# A two-helix minibinder against a VOC domain-containing protein

A proline near the start of a helix stood out on the surface of the target, a VOC domain-containing protein. Its ring offered a small nonpolar shelf among polar and charged neighbours, and both helices of a 72-residue minibinder reached it in the starting model.

Target sequence: MSKPLTIVKSLDHLVLTCASVPATISWYSRHLGMKAETFTPPSDPTIQRHALRFGTQKINLHQKGKEFEPKAKTALPGTADVCFLVEEQSKLEDIAQGFQKEGVEVLEGAKVVSRTGAHGQLRSIYVRDPDGNLVELSQYVD

Starting binder: MQRLSDAALETAVDILEMMKMQALRMLKNGKGDGKAMARAEGHMQTYLDNEADFAKHYPDDVARYRRMKAAQ

The two are predicted to dock like this:
């Protein structure tokens, strides 16, 4: 019986391809409390790269048509479907109302829905980010 | 493109302004230093590209921002 070449420890980061990097930074920082990071690669100090940090992870941001190589084979805005856990003290119903008051559609009829997560049952709401990526915001039921 | 909330729209414009101001500071501070000027010009180009991409993909939001500022 063969063994894997390695054992993955955790997801460190992912990449989103954006129509507008400032719009993405704004949406995630303003609505979800992510922190914008700008950095310059050592190999080329004329280049600025952008990321969003949250918890112990980050999301790197690529401008559509100006992606850094190597990139996903189909690196396009709107192709991501991600689930974020929100802090336990958050109230999903209040978050959904907050989005609605700001004109952001809350999917699934603006309801908190039940889903299966990696460690058990989740309560979730769904929205779309500026590029139309699907964003699930969730808490475990326990 | 999804319509930005008023809060996100204001923040996106603030981000663009901060990028512009940083690039302008780097151009001012880099005078007389060829490597510093190349870095500064690269950052200015990044600002210009981001401003253009924002305006290209969010023209209705840009128009709304201008109306919001005119009402202040």
């Amino acid at each position: 019986m063969s063994k894997p070449l390695t054992i993955v420890k955790s997801l460190d980061h992912l990449v989103l391809t954006c129509a507008s990097v400032p719009a993405t930074i704004s949406w995630y920082s303003r609505h979800l409390g992510m922190k914008a990071e700008t950095f310059t690669p050592p190999s080329d100090p004329t280049i600025q790269r952008h990321a969003l940090r949250f918890g112990t992870q980050k999301i790197n941001l690529h401008q559509k048509g100006k992606e850094f190589e190597p990139k996903a084979k189909t690196a396009l805005p709107g192709t991501a479907d991600v689930c974020f856990l929100v802090e336990e003290q958050s109230k999903l119903e209040d978050i959904a109302q907050g989005f609605q008051k700001e004109g952001v559609e809350v999917l699934e009829g603006a309801k908190v829905v039940s889903r299966t997560g990696a460690h058990g049952q989740l309560r979730s709401i769904y929205v779309r980010d500026p590029d139309g990526n699907l964003v699930e915001l969730s808490q475990y039921v326990d | 493109m999804q319509r930005l909330s008023d809060a996100a729209l204001e923040t996106a414009v603030d981000i663009l302004e901060m990028m512009k101001m940083q690039a302008l500071r780097m151009l001012k501070n880099g005078k007389g230093d060829g490597k510093a000027m190349a870095r500064a010009e690269g950052h200015m180009q990044t600002y210009l590209d981001n401003e253009a991409d924002f305006a290209k993909h969010y023209p209705d939001d840009v128009a709304r921002y201008r109306r919001m500022k005119a009402a202040q």

Every structure and binding verdict here was computed, and none was measured. A script chose the mutations, and each mutant was built on and compared with the best design so far, called the baseline.

## M1Q and A12L

Binder M1, in the opening loop, had no stable partner, while A12 in helix 1 made a backbone hydrogen bond to target S26. The predicted call on M1Q with A12L was far worse.

L12 rested against the proline, target P22, and Q1 only grazed the surface. Binder I15 lost target P22, binder F54 lost target A23, and binder S5 lost its hydrogen bond to target E102. Leucine may have wedged apart a close fit, although its effect was not isolated.

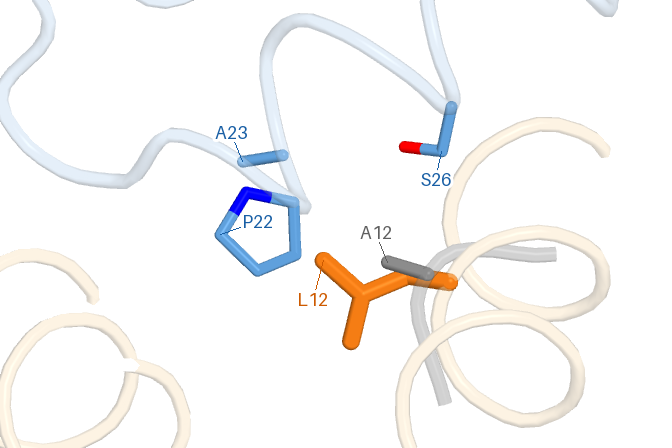
A12L beside target P22, A23 and S26, with the old side chain gray, the new one orange and target residues blue. In every panel, a dashed line is a polar contact in that particular model; the text goes by what most predictions agree on, which may be fewer bonds.

## S5Q and I15L

Binder S5, in the opening loop, hydrogen-bonded to target E102, and I15 in helix 1 lay across target P22, I25 and S26. With S5Q and I15L, predicted affinity fell far below the baseline.

Q5 hydrogen-bonded to target H31 and touched E102 and V104. L15 kept only target I25, and the bond from binder A12 to target S26 disappeared. The differently branched leucine may have fitted the target helix less well, or the longer glutamine may have shifted the binder.

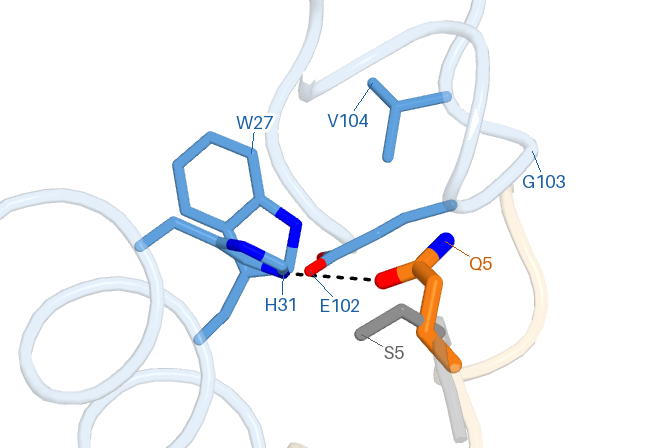
S5Q near target H31, E102 and V104.

## T11D and R39I

Binder T11 in helix 1 leaned on target S26, and R39 in helix 2 lay against target P45. T11D with R39I merited a look because it improved predicted binding, and it became the baseline.

D11 kept target S26 and added a salt bridge to R30, while I39 met target P45 with a compact nonpolar side chain. Hydrogen bonds from binder A12 and H43 to target S26 and Q48, respectively, were lost. Charge pairing, a better match to the proline ring, or both plausibly outweighed those losses.

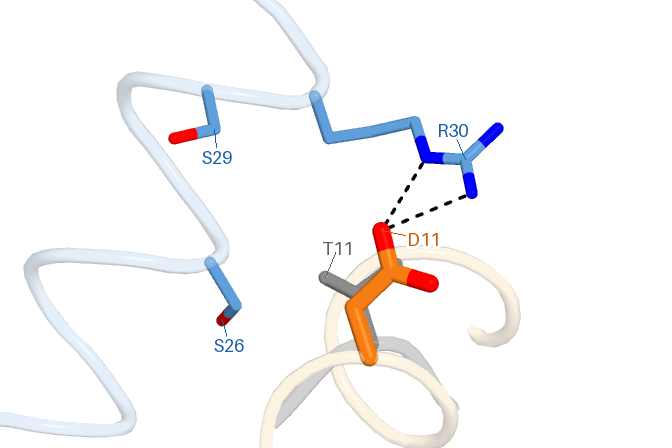
T11D beside target S26, S29 and R30.

## A7Y and G42T

Binder A7 in helix 1 touched target R30, whereas G42 in helix 2 only brushed target T46. For A7Y with G42T, the computed verdict was worse.

Y7 stayed against target R30, and T42 settled onto target T46. At target Q48, binder H43 regained its hydrogen bond but binder T46 lost contact. These exchanges did not clearly explain the decline.

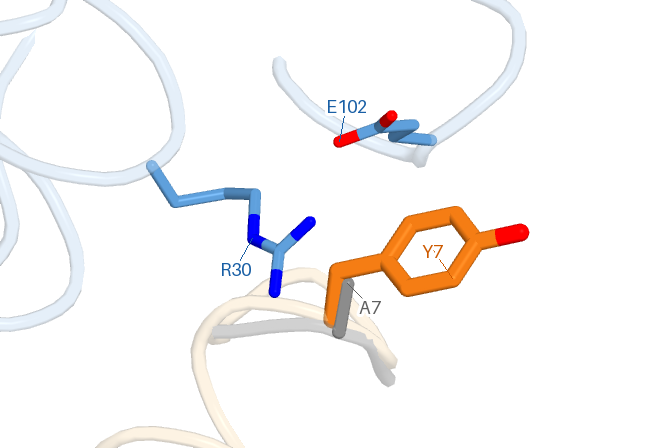
A7Y near target R30 and E102.

## L4F and Y58V

Two binder loop residues converged on target A23. L4 also touched target P130, while Y58 touched target S20 and hydrogen-bonded to the P130 backbone. After L4F and Y58V, modelled affinity was greatly diminished.

The binder could no longer be placed reliably. Enlarging one side chain while shortening the other may have spoiled their shared fit, but no dependable contacts remained to show this.

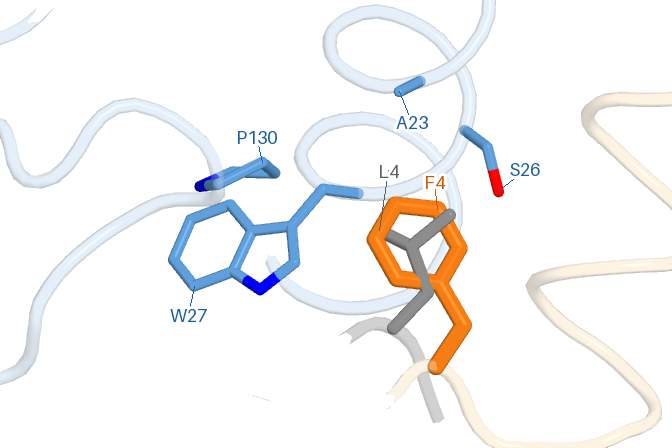
L4F with target A23, W27 and P130.

## H43N and T46L

In helix 2, binder H43 hydrogen-bonded to the backbone of target P45 and rested on target T46 and Q48. The binder's own T46 also met target Q48. H43N with T46L was notable for impairing predicted binding.

N43 held only a hydrogen bond to target Q48, which L46 still touched, and binder D49 gained a salt bridge to target K66. Losing the histidine ring's broad contact with the target loop was a likely cost, though leucine may have contributed.

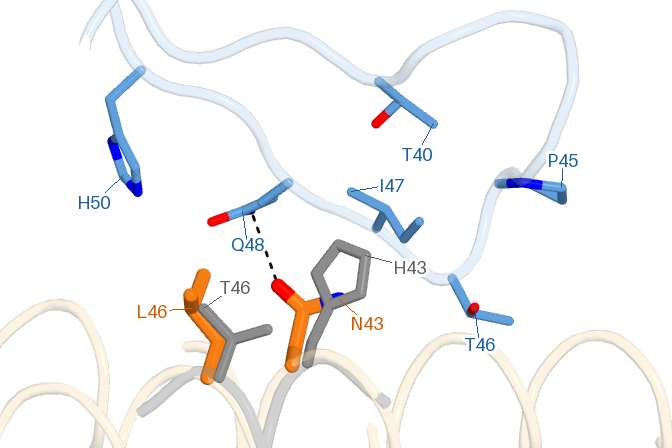
H43N and T46L facing target P45, T46 and Q48.

## Q2K and I39W

Binder Q2, in the opening loop, lay along target R128, D129 and P130, sharing a backbone-to-backbone hydrogen bond with the last. Binder I39 sat on target P45. The prediction for Q2K with I39W came out far worse.

K2 found no lasting partner and binder M1 left target A19 and D131, although binder R3 bonded to the target P130 backbone. W39 covered target P45 and T46, but binder H43 lost its bond to that proline's backbone. Either a displaced opening loop or crowding by tryptophan could have been responsible.

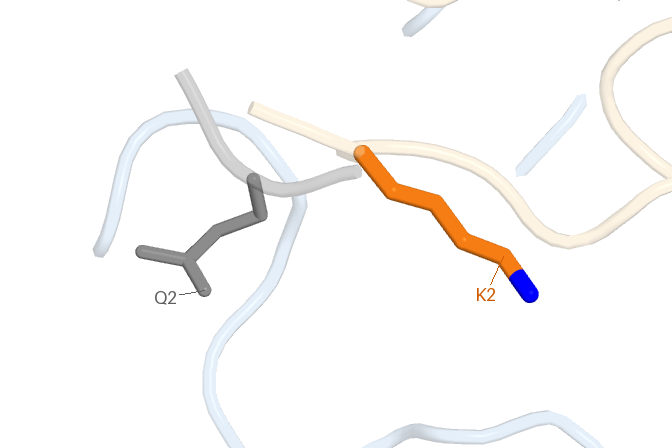
Q2K, with the old binder laid onto the new pose and no target residue near enough to draw.

## M1Q

In this baseline, the binder's first residue lay against target A19 and D131. With M1Q alone, predicted affinity declined.

Q1 made no persistent contact. Glutamine is about as long as methionine but much more polar, so the patch probably favored the nonpolar chain.

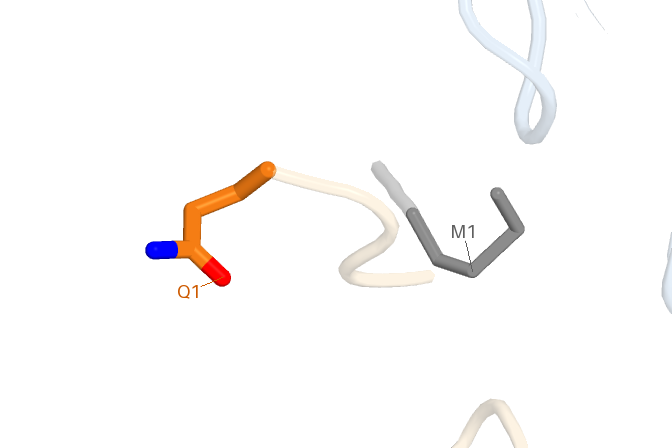
M1Q, with the old binder superimposed on the new pose and no target residue close enough to show.

## D11N and H57R

Binder D11 touched target S26 and paired with R30, while H57, late in helix 2, rested on target A19. D11N with H57R drew attention because it severely weakened modelled binding.

No trustworthy arrangement of the complex emerged. Asparagine removed the charge needed for the salt bridge, and arginine put a long cation beside a small nonpolar residue. Either might have unsettled the interface.

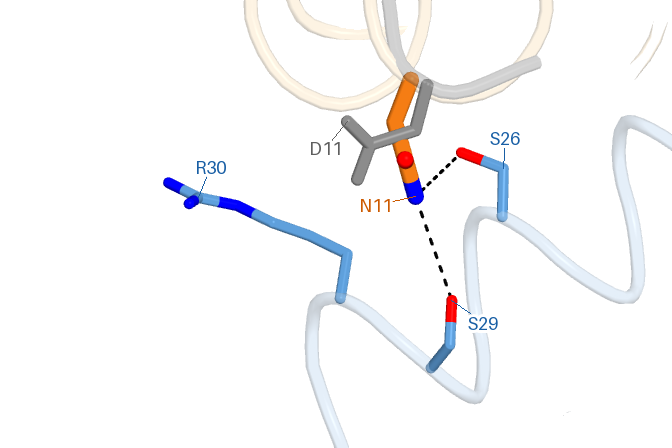
D11N with target S26, S29 and R30.

## Q2Y and A12H

Binder Q2 followed target R128 to P130, and A12 made only glancing contact with target P22, A23 and S26. The computed call on Q2Y with A12H was far worse.

The mutant's position on the target was uncertain. Histidine, like leucine earlier, may have been too large for position 12, but tyrosine could also have disturbed the opening loop.

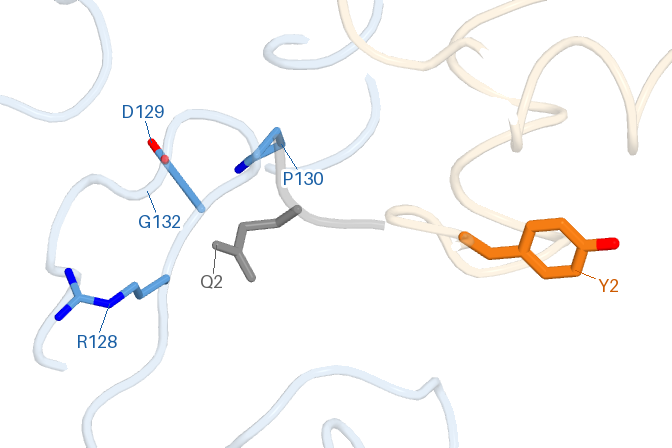
Q2Y, laid onto the earlier design's pose, near target R128, D129 and P130.

## A8V and A38K

Binder A8 in helix 1 made a backbone hydrogen bond to target S26, and A38 in helix 2 scarcely reached target T46. With A8V and A38K, predicted affinity improved, and both were carried into the baseline.

V8 nestled against target S26, W27 and H31. Binder A12 now touched target P22 and recovered its backbone bond to S26, while K38 remained peripheral. Valine filling space beside two aromatic rings was a plausible explanation, although neither mutation was tested alone.

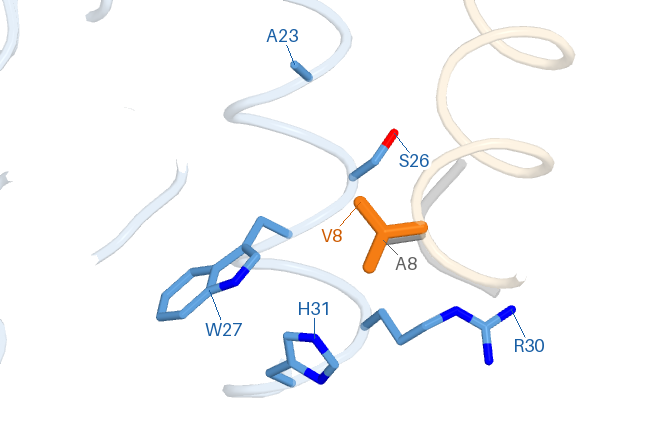
A8V among target S26, W27, R30 and H31.

## D53E

Binder D53 in helix 2 touched and hydrogen-bonded to target Q63 and formed a salt bridge with target K66. D53E was instructive because it left predicted binding about the same, so the baseline kept aspartate.

E53 still touched target Q63 but made neither polar interaction. Binder D49 took over the pairing with target K66, which may have offset the loss.

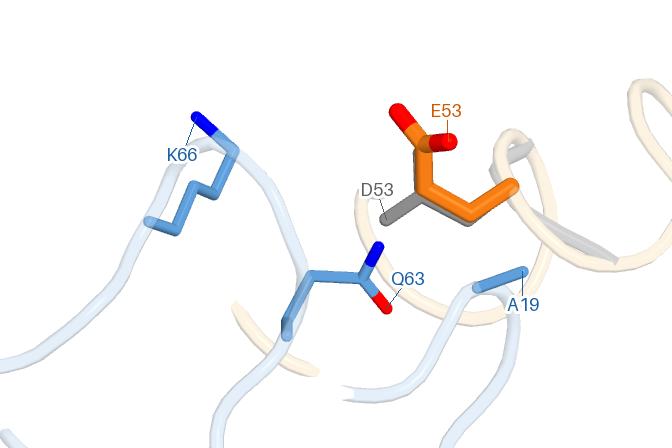
D53E near target A19, Q63 and K66.

## D11E and L16P

In helix 1, binder D11 paired with target R30, and L16 lay against target P22. For D11E with L16P, the modelled verdict was far worse.

The binder had no dependable placement. Proline lacks the amide hydrogen that helical bonding requires, making a distorted helix a reasonable suspect. The effect of lengthening the acid at position 11 could not be separated from it.

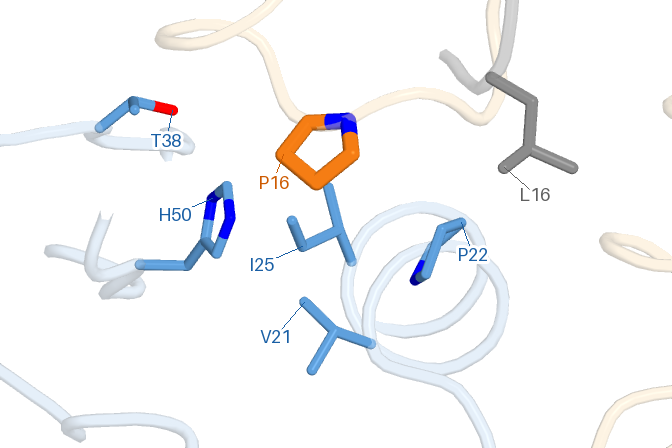
L16P, laid onto the earlier design's pose, beside target V21, P22 and I25.

## D53A

Binder D53 still held its hydrogen bond to target Q63 and its salt bridge to K66. With D53A, expected affinity rose, and this mutant became the baseline.

A53 kept contact with target Q63, though binder F54 left target A23. Binder D49 paired with target K66 and made a backbone hydrogen bond to Q63. The same salt bridge had appeared with D53E without benefit, so the gain more likely came from a small, helix-favoring residue letting the backbone approach target Q63.

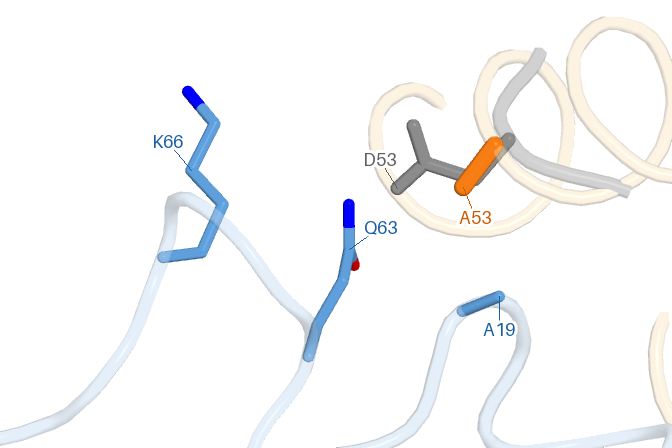
D53A beside target A19, Q63 and K66.

## N50D

Binder N50 in helix 2 rested against target P22. N50D deserved a look because it reduced predicted binding.

D50 stayed on the proline and binder F54 regained target A23, but the backbone bond from binder D49 to target Q63 was lost. Since the shape hardly changed, the probable cost was partly burying a charge beside a nonpolar ring.

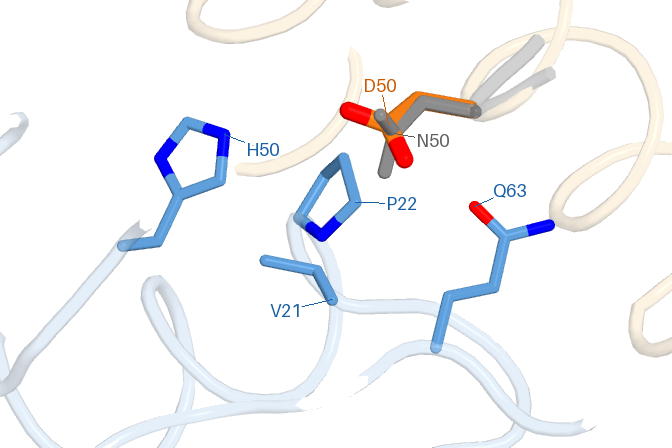
N50D among target V21, P22, H50 and Q63.

## L16K and A53K

Binder L16 touched target P22, and binder A53 touched target Q63. The predicted call on L16K with A53K was far worse.

Both lysines kept those partners, and K53 added a hydrogen bond to the target K64 backbone. Despite further gains at target S26 and A23, binder A12 lost target P22 and binder D49 lost its bond to target Q63. Long, charged side chains may have been costly to shield from water where the surfaces met closely.

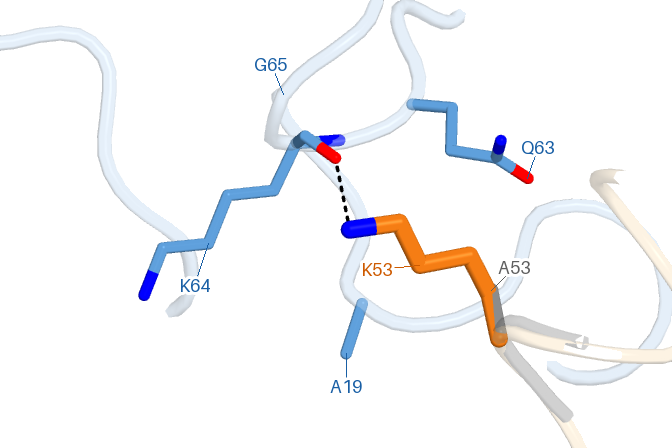
A53K near target Q63, K64 and G65.

## A7D and L16D

In helix 1, binder A7 lay against target R30 and L16 against target P22. With A7D and L16D, computed affinity dropped far below the baseline.

The model settled on no convincing complex. An acid at position 7 might have suited the nearby arginine, whereas one at position 16 replaced a nonpolar contact with a charge. The latter seemed the likelier liability, but the pair left this unresolved.

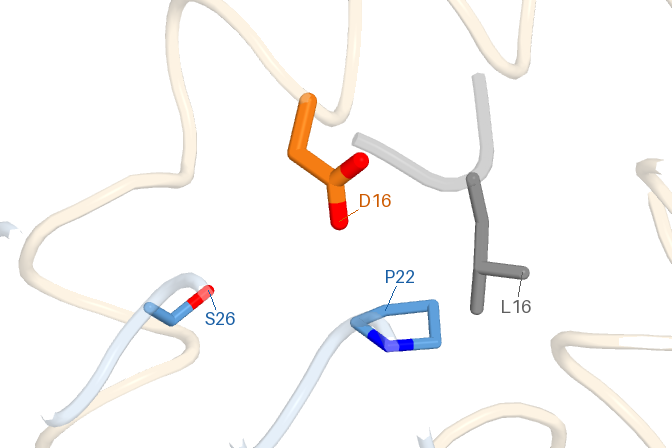
L16D, laid onto the earlier design's pose, beside target P22 and S26.

## T11D, R39I, A8V, A38K and D53A together

The best design overall carried these five mutations. It was predicted to bind far better than the starting design, with a confidently modelled interface.

Final binder: MQRLSDAVLEDAVDILEMMKMQALRMLKNGKGDGKAMKIAEGHMQTYLDNEAAFAKHYPDDVARYRRMKAAQ

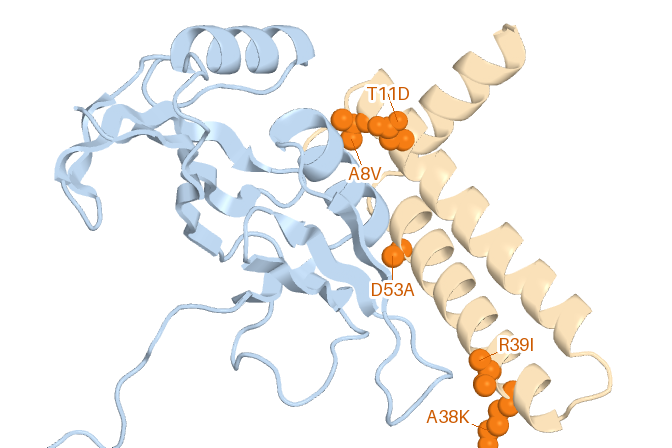
The final complex, with the target pale blue, the binder pale orange and side chains that differ from the start as orange spheres.

## What the target wanted

The predictions favored a close, uncharged cover for target P22, supplied by binder A12, I15, L16 and N50. Farther along that target helix, they favored valine at binder position 8 against target W27 and H31, and aspartate at position 11 opposite target R30. On binder helix 2, the preferred combination placed I39 and H43 against the loop around target P45, with a small alanine at position 53 beside target Q63 and binder D49 paired with target K66. Binder M1, Q2, L4, H57 and Y58 covered the region around target A19, A23 and P130, while binder S5 hydrogen-bonded to target E102.

Single mutations argued against glutamine at binder position 1 and an acid at 50. Paired mutations, with less certain blame, argued against bulk at 12, charge or proline at 16, and replacement of binder Q2, L4, H43 or Y58. Overall, the predictions favored compact side chains where the surfaces met closely, and interface charges that had an opposite partner within reach.